Student: The target is the bacillibactin transport regulator from Eubacteriales, possibly just one domain of it: MQITPAYLSSLFKKCRDQNISNFITDVRIDAACQLLKNTALSLKIISTQVGYSNQYYFSACFKKKTGMTPSAYREQLS

The starting binder is this nanobody: QVQLVETGGGLVQPGGSLRLSCTASGFTFSIFAMTWYRQAPGKQRELVAVINSDGSRTNYTDSVRGRFTISRDNTKNMVYLQMNSLKPEDTAVYYCNVVGNSSWGQGTQVTVSS

Here is the predicted structure of the unmutated complex.
């Protein structure tokens, strides 16, 4: 097993860059939650408005961040 | 549709400060996060800073952390970038945007040079 200092440095840099990328994902999902709560917009429209080109990918990211699908989230609020 | 107007750029010496402003319209400003990007000549546009919808959370790329501050005023549909301790490497056209939008305004030129 050979974890070098250079490998650790590159992994640390990648994790820091991932932090702002994770923040972007968080804020997209926050906007999606607001749209799910306050509008009757379809999931396709919501996903596009928050910056996803693929509704399936949006739903997967949403579930990863919130623990439930966008549809379940909206139903839970009713 | 979405309209973004950046202002406040200019020529400044290293170590100086500038405050950029962005007026945003055509969407419900208060529910979306806002960003600043920059593009230096011959380089890709890069993310600089992000602020969440109510302004309570911010994040920055490492090269500007501690020097730049993003803020917003939801009553005026404005987002700002306070840029301190400017370096020649900060020279770029700066663009604001709303998260999820793929269209860009004209940007504002920042030039840091002795």
């Amino acid at each position: 097993m050979q974890i070098t200092p250079a490998y650790l440095s590159s992994l640390f840099k990648k994790c820091r860059d991932q932090n702002i990328s994770n923040f972007i994902t968080d804020v997209r999902i926050d906007a999606a939650c607001q749209l799910l709560k306050n509008t009757a917009l379809s999931l396709k429209i919501i996903s596009t408005q928050v910056g996803y080109s693929n509704q399936y990918y949006f739903s997967a990211c949403f579930k990863k961040k919130t623990g439930m699908t966008p549809s379940a989230y909206r139903e839970q609020l009713s | 549709q979405v309209q973004l107007v950046e202002t406040g750029g200019g020529l400044v010496q290293p170590g100086g400060s500038l405050r950029l402003s962005c007026t945003a319209s055509g969407f419900t400003f208060s529910i979306f996060a806002m960003t600043w990007y920059r593009q230096a000549p011959g380089k890709q546009r890069e993310l600089v800073a992000v602020i969440n919808s109510d302004g309570s959370r911010t994040n920055y790329t490492d090269s500007v952390r501690g020097r730049f501050t993003i803020s917003r005023d939801n009553t005026k549909n404005m987002v700002y970038l306070q840029m301190n301790s400017l370096k020649p490497e900060d020279t770029a056209v700066y663009y604001c945007n709303v998260v999820g939008n793929s269209s860009w305004g004209q940007g504002t030129q920042v030039t840091v040079s002795s």

Where do they meet?

Tutor: On a mostly helical face of the target. Every structure and binding verdict here comes from computation rather than experiment. Numbering runs sequentially along each chain, not by an antibody scheme.

In the binder's CDR1 loop, I31 lies against target Q34 and L35, F32 against A31, and A33 against V27. In CDR2, V50, R57 and N59 cover a hydrophobic patch of target I20, F23 and I24, and R57 forms a salt bridge with target D26. In CDR3, V99 meets target V27 and R28. From the framework, L47 reaches target I20 and I24, and D62 pairs with target R16.

Student: How would I31L change the interaction with the target?

Tutor: It is predicted to weaken it. Isoleucine rests on target Q34 and L35, whereas the leucine variant has no reliable placement. The two side chains differ only in branching, so shape may matter here.

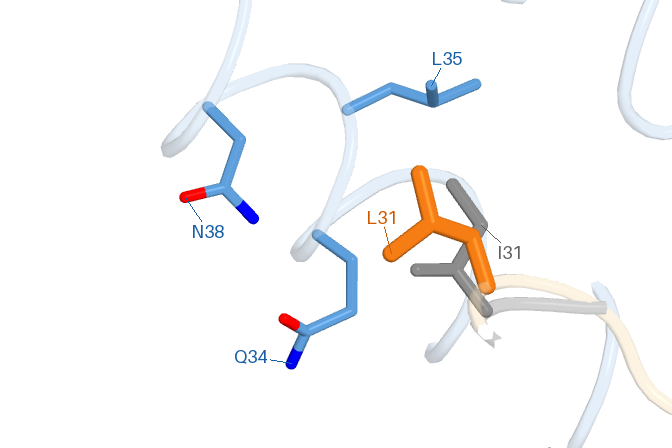
I31L beside target Q34, L35 and N38, with the old side chain gray, the new one orange and target residues blue. Dashes in these pictures mark polar contacts in a single prediction; the discussion ignores those that don't recur across predictions.

Student: Does T35G impair binding?

Tutor: No; predicted binding is left about intact. This CDR1 threonine only grazes target I24, and glycine makes no lasting contact, while binder V99 trades target R28 for I24. The starting design remains the best so far.

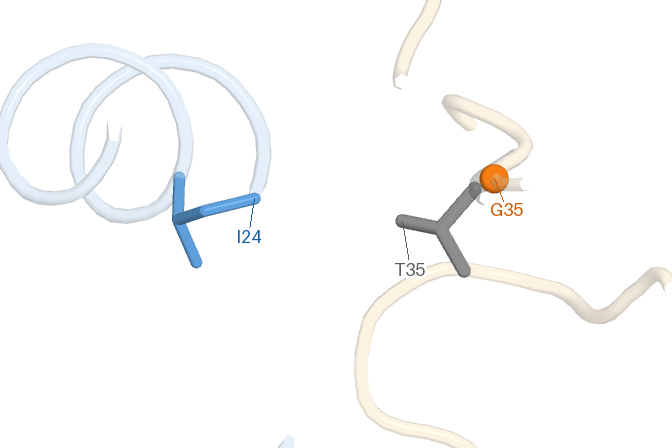
T35G beside target I24.

Student: Is binding enhanced by T58F with N59M?

Tutor: Yes, enhanced in the prediction. M59 keeps asparagine's contacts with target I20 and F23 and adds N19, while F58, like threonine, only brushes F23. Binder L47 leaves target I20 and I24, and binder D62 is no longer near the like-charged target D17. Flexible, nonpolar methionine plausibly suits this patch, but neither substitution can take the credit alone. Both carry forward.

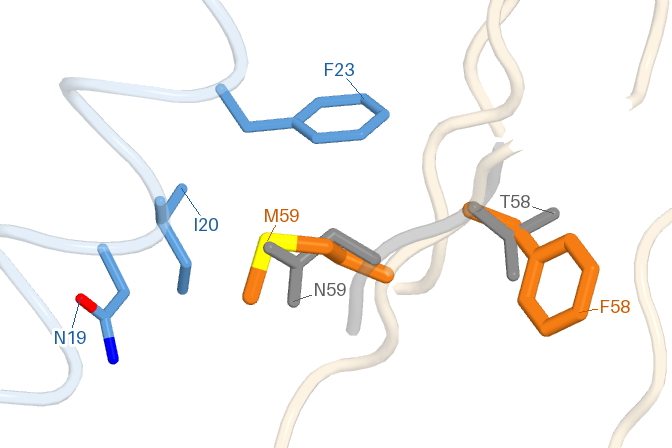
T58F and N59M beside target N19, I20 and F23.

Student: Up, down, or flat: binding after G100A?

Tutor: Predicted to go far down from the best design so far. In CDR3, G100 skims target T48, Q49, V50 and G51. Alanine presses on target V50, but binder V99 loses target V27. Even a methyl group may be enough to displace the loop.

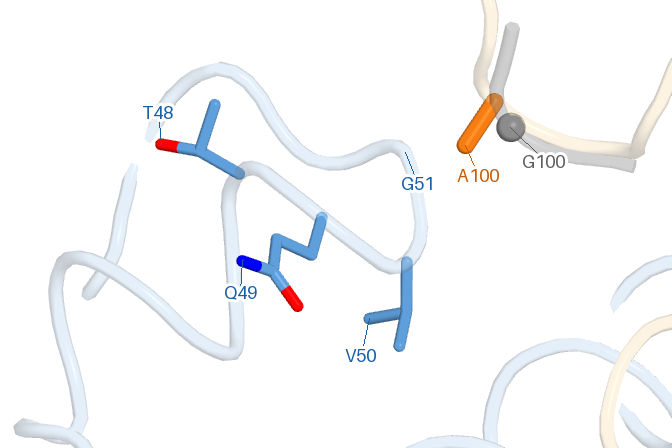
G100A beside target T48, Q49, V50 and G51.

Student: How would R57K with F58Y change the interaction?

Tutor: They are expected to weaken it. K57 lies on target F23 as arginine does, and Y58 stays as peripheral as phenylalanine. The contacts don't explain the loss.

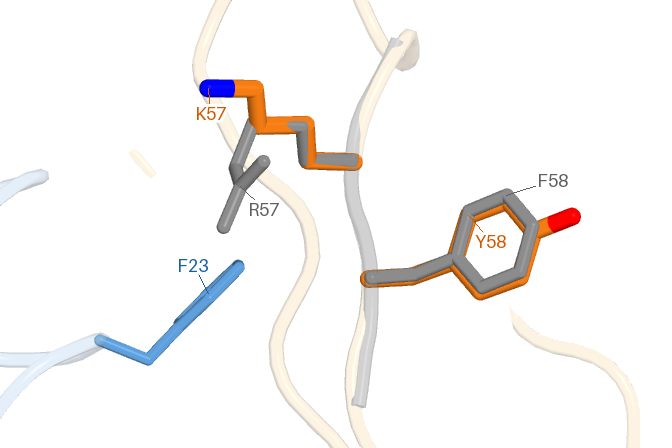
R57K and F58Y beside target F23.

Student: Does F32Y impair binding?

Tutor: Yes, modelled binding is impaired. Both rings sit against target A31. The added hydroxyl may be awkward in a nonpolar spot, though no contact change shows that.

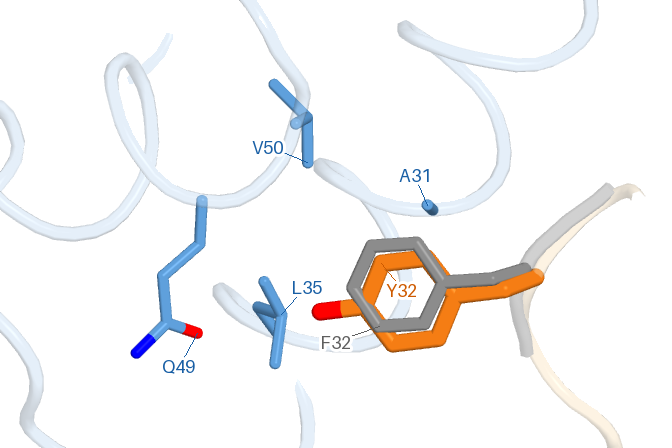
F32Y beside target A31, L35, Q49 and V50.

Student: Is binding enhanced by R57N with G100Y?

Tutor: No, it is predicted to be greatly diminished. Before, R57 rests on target F23 and G100 skims T48 through G51; afterward, no dependable complex emerges. Tyrosine may crowd a spot where even alanine fares badly, but shortening residue 57 could also contribute.

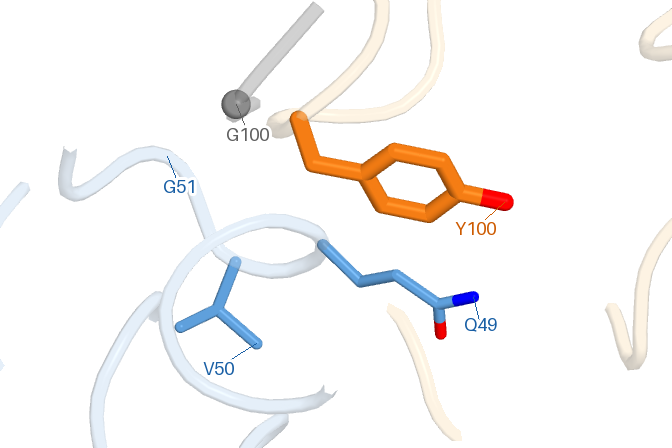
G100Y beside target Q49, V50 and G51.

Student: Up, down, or flat: binding after V99I?

Tutor: About flat, by computation. Isoleucine meets target V27 and R28 just as valine does, so the extra carbon seems to add little. V99 stays.

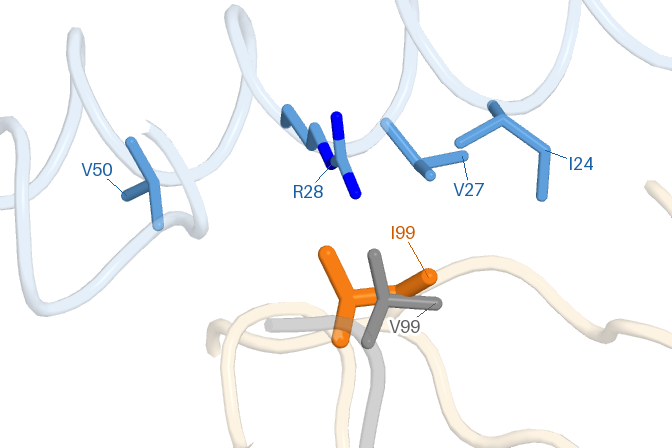
V99I beside target I24, V27, R28 and V50.

Student: How would I31R change the interaction?

Tutor: It is predicted to weaken it severely. Isoleucine's contact with target Q34 and L35 gives way to an uncertain binding arrangement. A charged group may be a poor partner for the nonpolar L35.

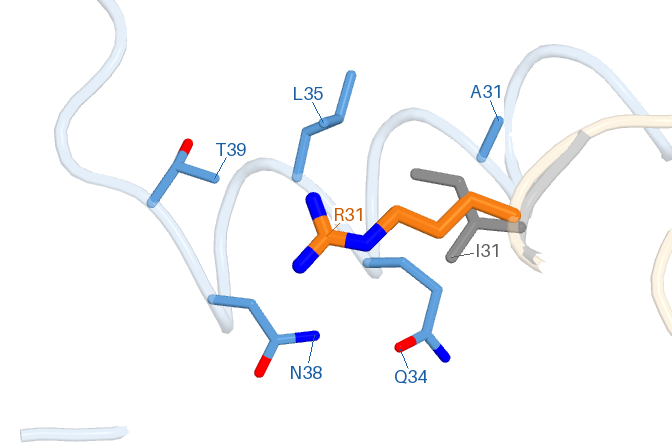
I31R overlaid on the earlier design's pose, near target Q34, L35 and N38.

Student: Does A33I with G100R impair binding?

Tutor: Yes, heavily, in the prediction. The small A33 and G100 sit by target V27 and T48 through G51 respectively, and with both enlarged the binder cannot be placed reliably. Crowding is plausible at either position.

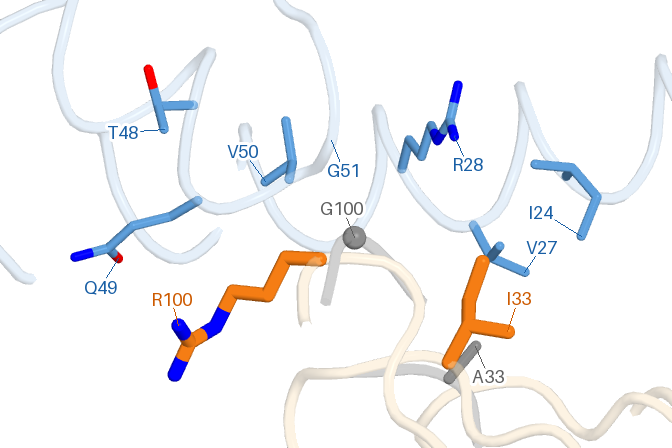
A33I and G100R overlaid on the earlier design's pose, near target V27, R28, Q49 and V50.

Student: Is binding enhanced by F32M with R57N?

Tutor: No, computed binding is sharply diminished. The step removes the ring that meets target A31 and the long side chain lying on target F23. No trustworthy pose remains, and the two effects can't be separated.

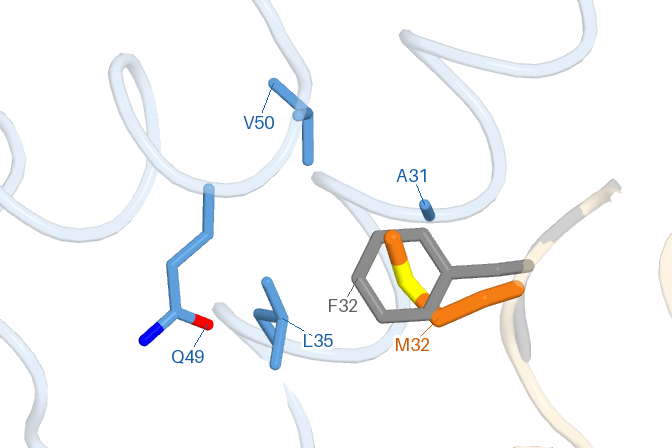
F32M beside target A31, L35, Q49 and V50.

Student: Up, down, or flat: binding after F32L with R57Y?

Tutor: Far down, as modelled. The same contacts, with target A31 and F23, are at stake, and again the pose is uncertain. Both replacements offer hydrophobic surface, which suggests that this alone is not enough for the pair.

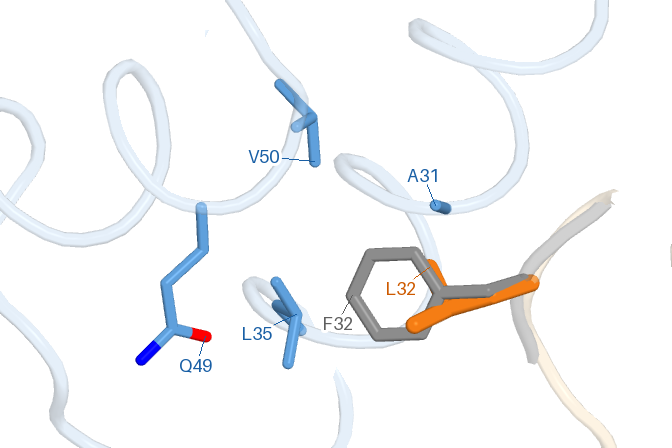
F32L overlaid on the earlier design's pose, near target A31, L35, Q49 and V50.

Student: How would M59F with G100S change the interaction?

Tutor: They are expected to weaken it greatly. M59 spans target N19, I20 and F23, and G100 lies by target V50, but the variant finds no convincing fit. A rigid ring may not follow the surface as methionine does, though serine could share the blame.

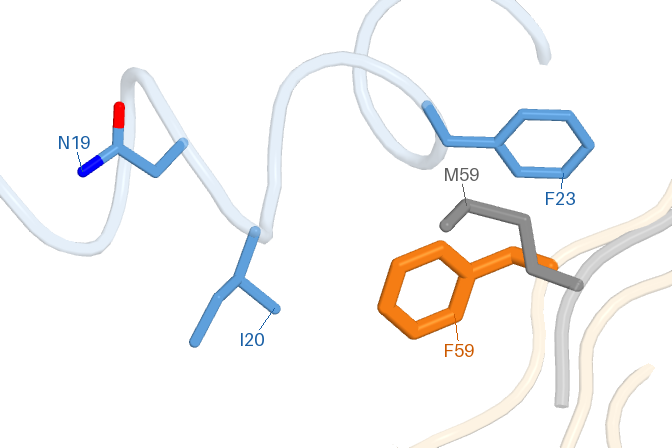
M59F beside target N19, I20 and F23.

Student: Does I31W impair binding?

Tutor: No, it improves predicted binding. Tryptophan keeps target Q34 and L35 and extends to N38, while binder F32 gains L35. Its broad, flat ring probably covers this stretch of helix in a way that leucine and arginine cannot. W31 joins F58 and M59 in the best design so far.

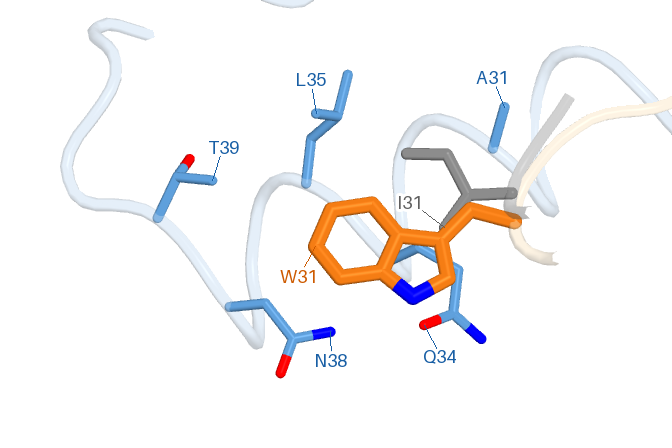
I31W beside target A31, Q34, L35, N38 and T39.

Student: Is binding enhanced by R57Y on its own?

Tutor: No, the prediction has it greatly diminished. In the best design so far, R57 both lies on target F23 and forms a salt bridge with D26; with tyrosine, the binder has no dependable placement. Arginine's reach and charged tip probably suit these neighbors together, and tyrosine cannot supply the charge.

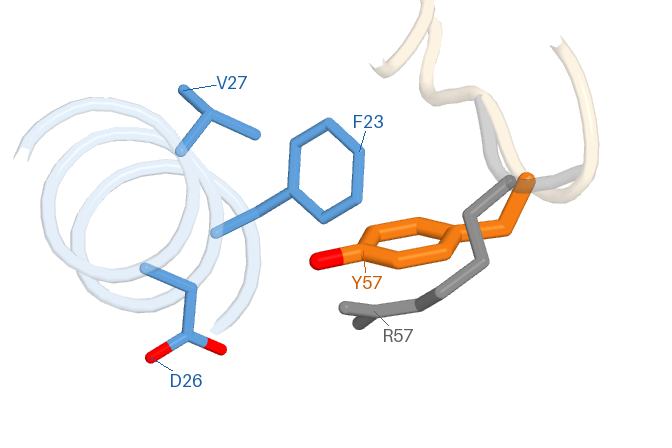
R57Y overlaid on the earlier design's pose, near target F23, D26 and V27.

Student: Up, down, or flat: binding after G100S alone?

Tutor: Predicted to go down. Where glycine only skims the surface, serine presses on target V50 and hydrogen-bonds to its backbone, yet binder V99 loses target R28. As with alanine, a local gain comes with a loss next door, suggesting that the loop needs glycine's small size or flexibility.

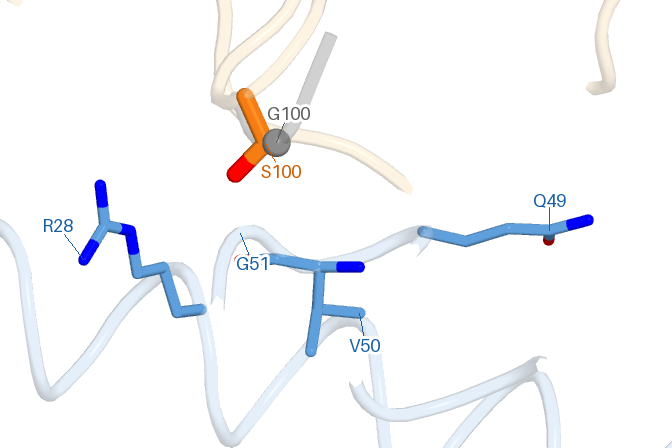
G100S beside target R28, Q49, V50 and G51.

Student: How would R57Y with V99R change the interaction?

Tutor: They are predicted to weaken it severely. R57's contacts with target F23 and D26, and V99's with V27 and R28, give way to an unresolved pose. Target R28 might repel the new arginine, but R57Y alone already brings a large loss, so V99R can't be judged separately.

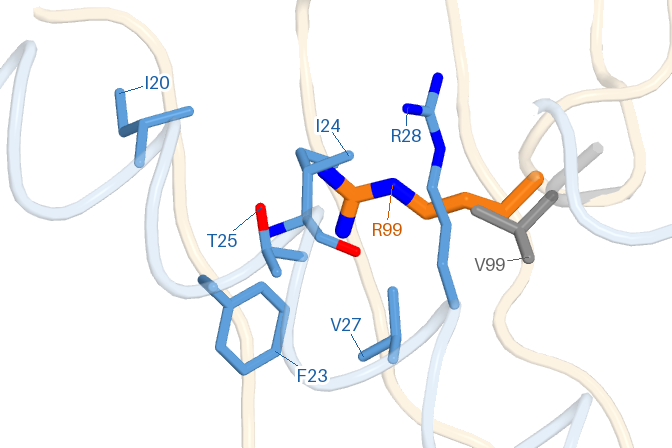
V99R overlaid on the earlier design's pose, near target I24, V27 and R28.

Student: Does F32A impair binding?

Tutor: Yes, computed binding is impaired. Phenylalanine touches target A31 and L35, whereas alanine holds no consistent contact, and binder V99 loses target R28. The ring appears to fill space that a methyl group cannot.

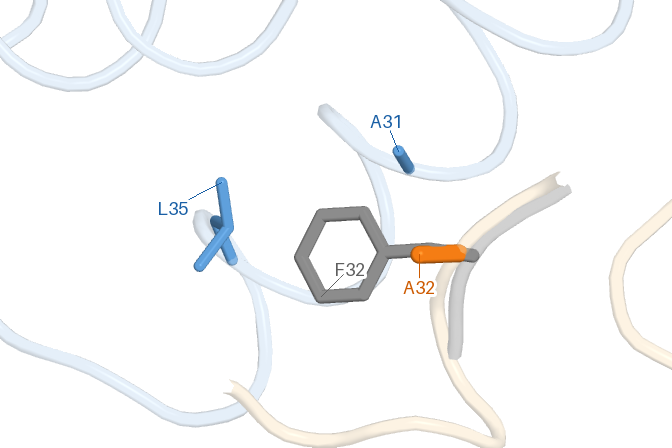
F32A beside target A31 and L35.

Student: Is binding enhanced by A33G?

Tutor: Yes, it is predicted to be enhanced. Alanine rests on target V27 and glycine only grazes it, but binder W31 gains target T39 and binder N52 gains target F23. Removing the methyl may let the surrounding loops settle closer. G33 is kept.

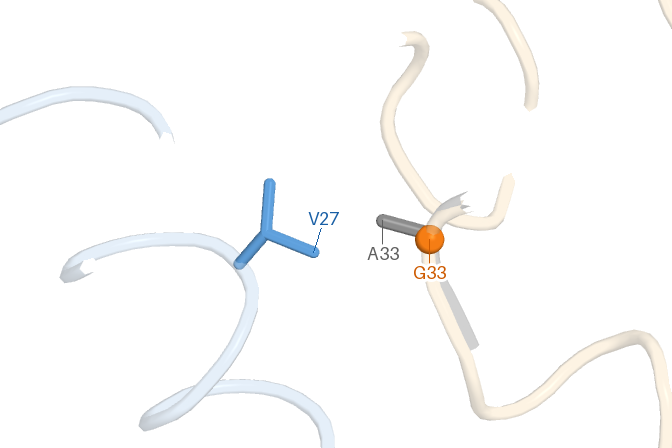
A33G beside target V27.

Student: Which design is best overall?

Tutor: The one carrying I31W, A33G, T58F and N59M. Its interface is modelled with confidence, and its predicted binding is far better than the starting design's. Its sequence is: QVQLVETGGGLVQPGGSLRLSCTASGFTFSWFGMTWYRQAPGKQRELVAVINSDGSRFMYTDSVRGRFTISRDNTKNMVYLQMNSLKPEDTAVYYCNVVGNSSWGQGTQVTVSS

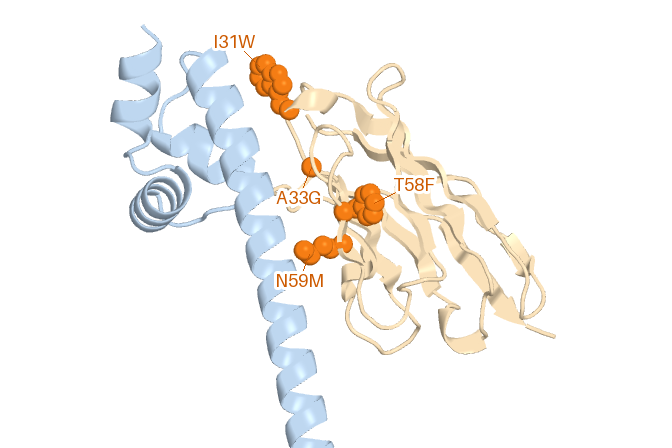
The whole final complex, with the target pale blue, the binder pale orange and the side chains that differ from the start as orange spheres.

Student: What does this target want from a binder?

Tutor: The predictions favor broad nonpolar contact along its helical face, flanked by salt bridges. In CDR1, that means tryptophan at 31 over target Q34, L35, N38 and T39, and phenylalanine at 32 against target A31 and L35. In CDR2, they favor arginine at 57 for target F23 and D26, and methionine at 59 across target N19, I20 and F23, though its gain is seen only together with F58. At binder 99, valine or isoleucine serves against target V27. Binder V50 and N52 also meet the hydrophobic patch, and D62 pairs with target R16, but no step varies those three.

The predictions also favor glycine at binder 33 and 100, apparently to let the larger side chains settle. They disfavor leucine or arginine at 31, tyrosine or alanine at 32, tyrosine at 57, and even alanine or serine at 100, where a new contact comes with a poorer interface overall.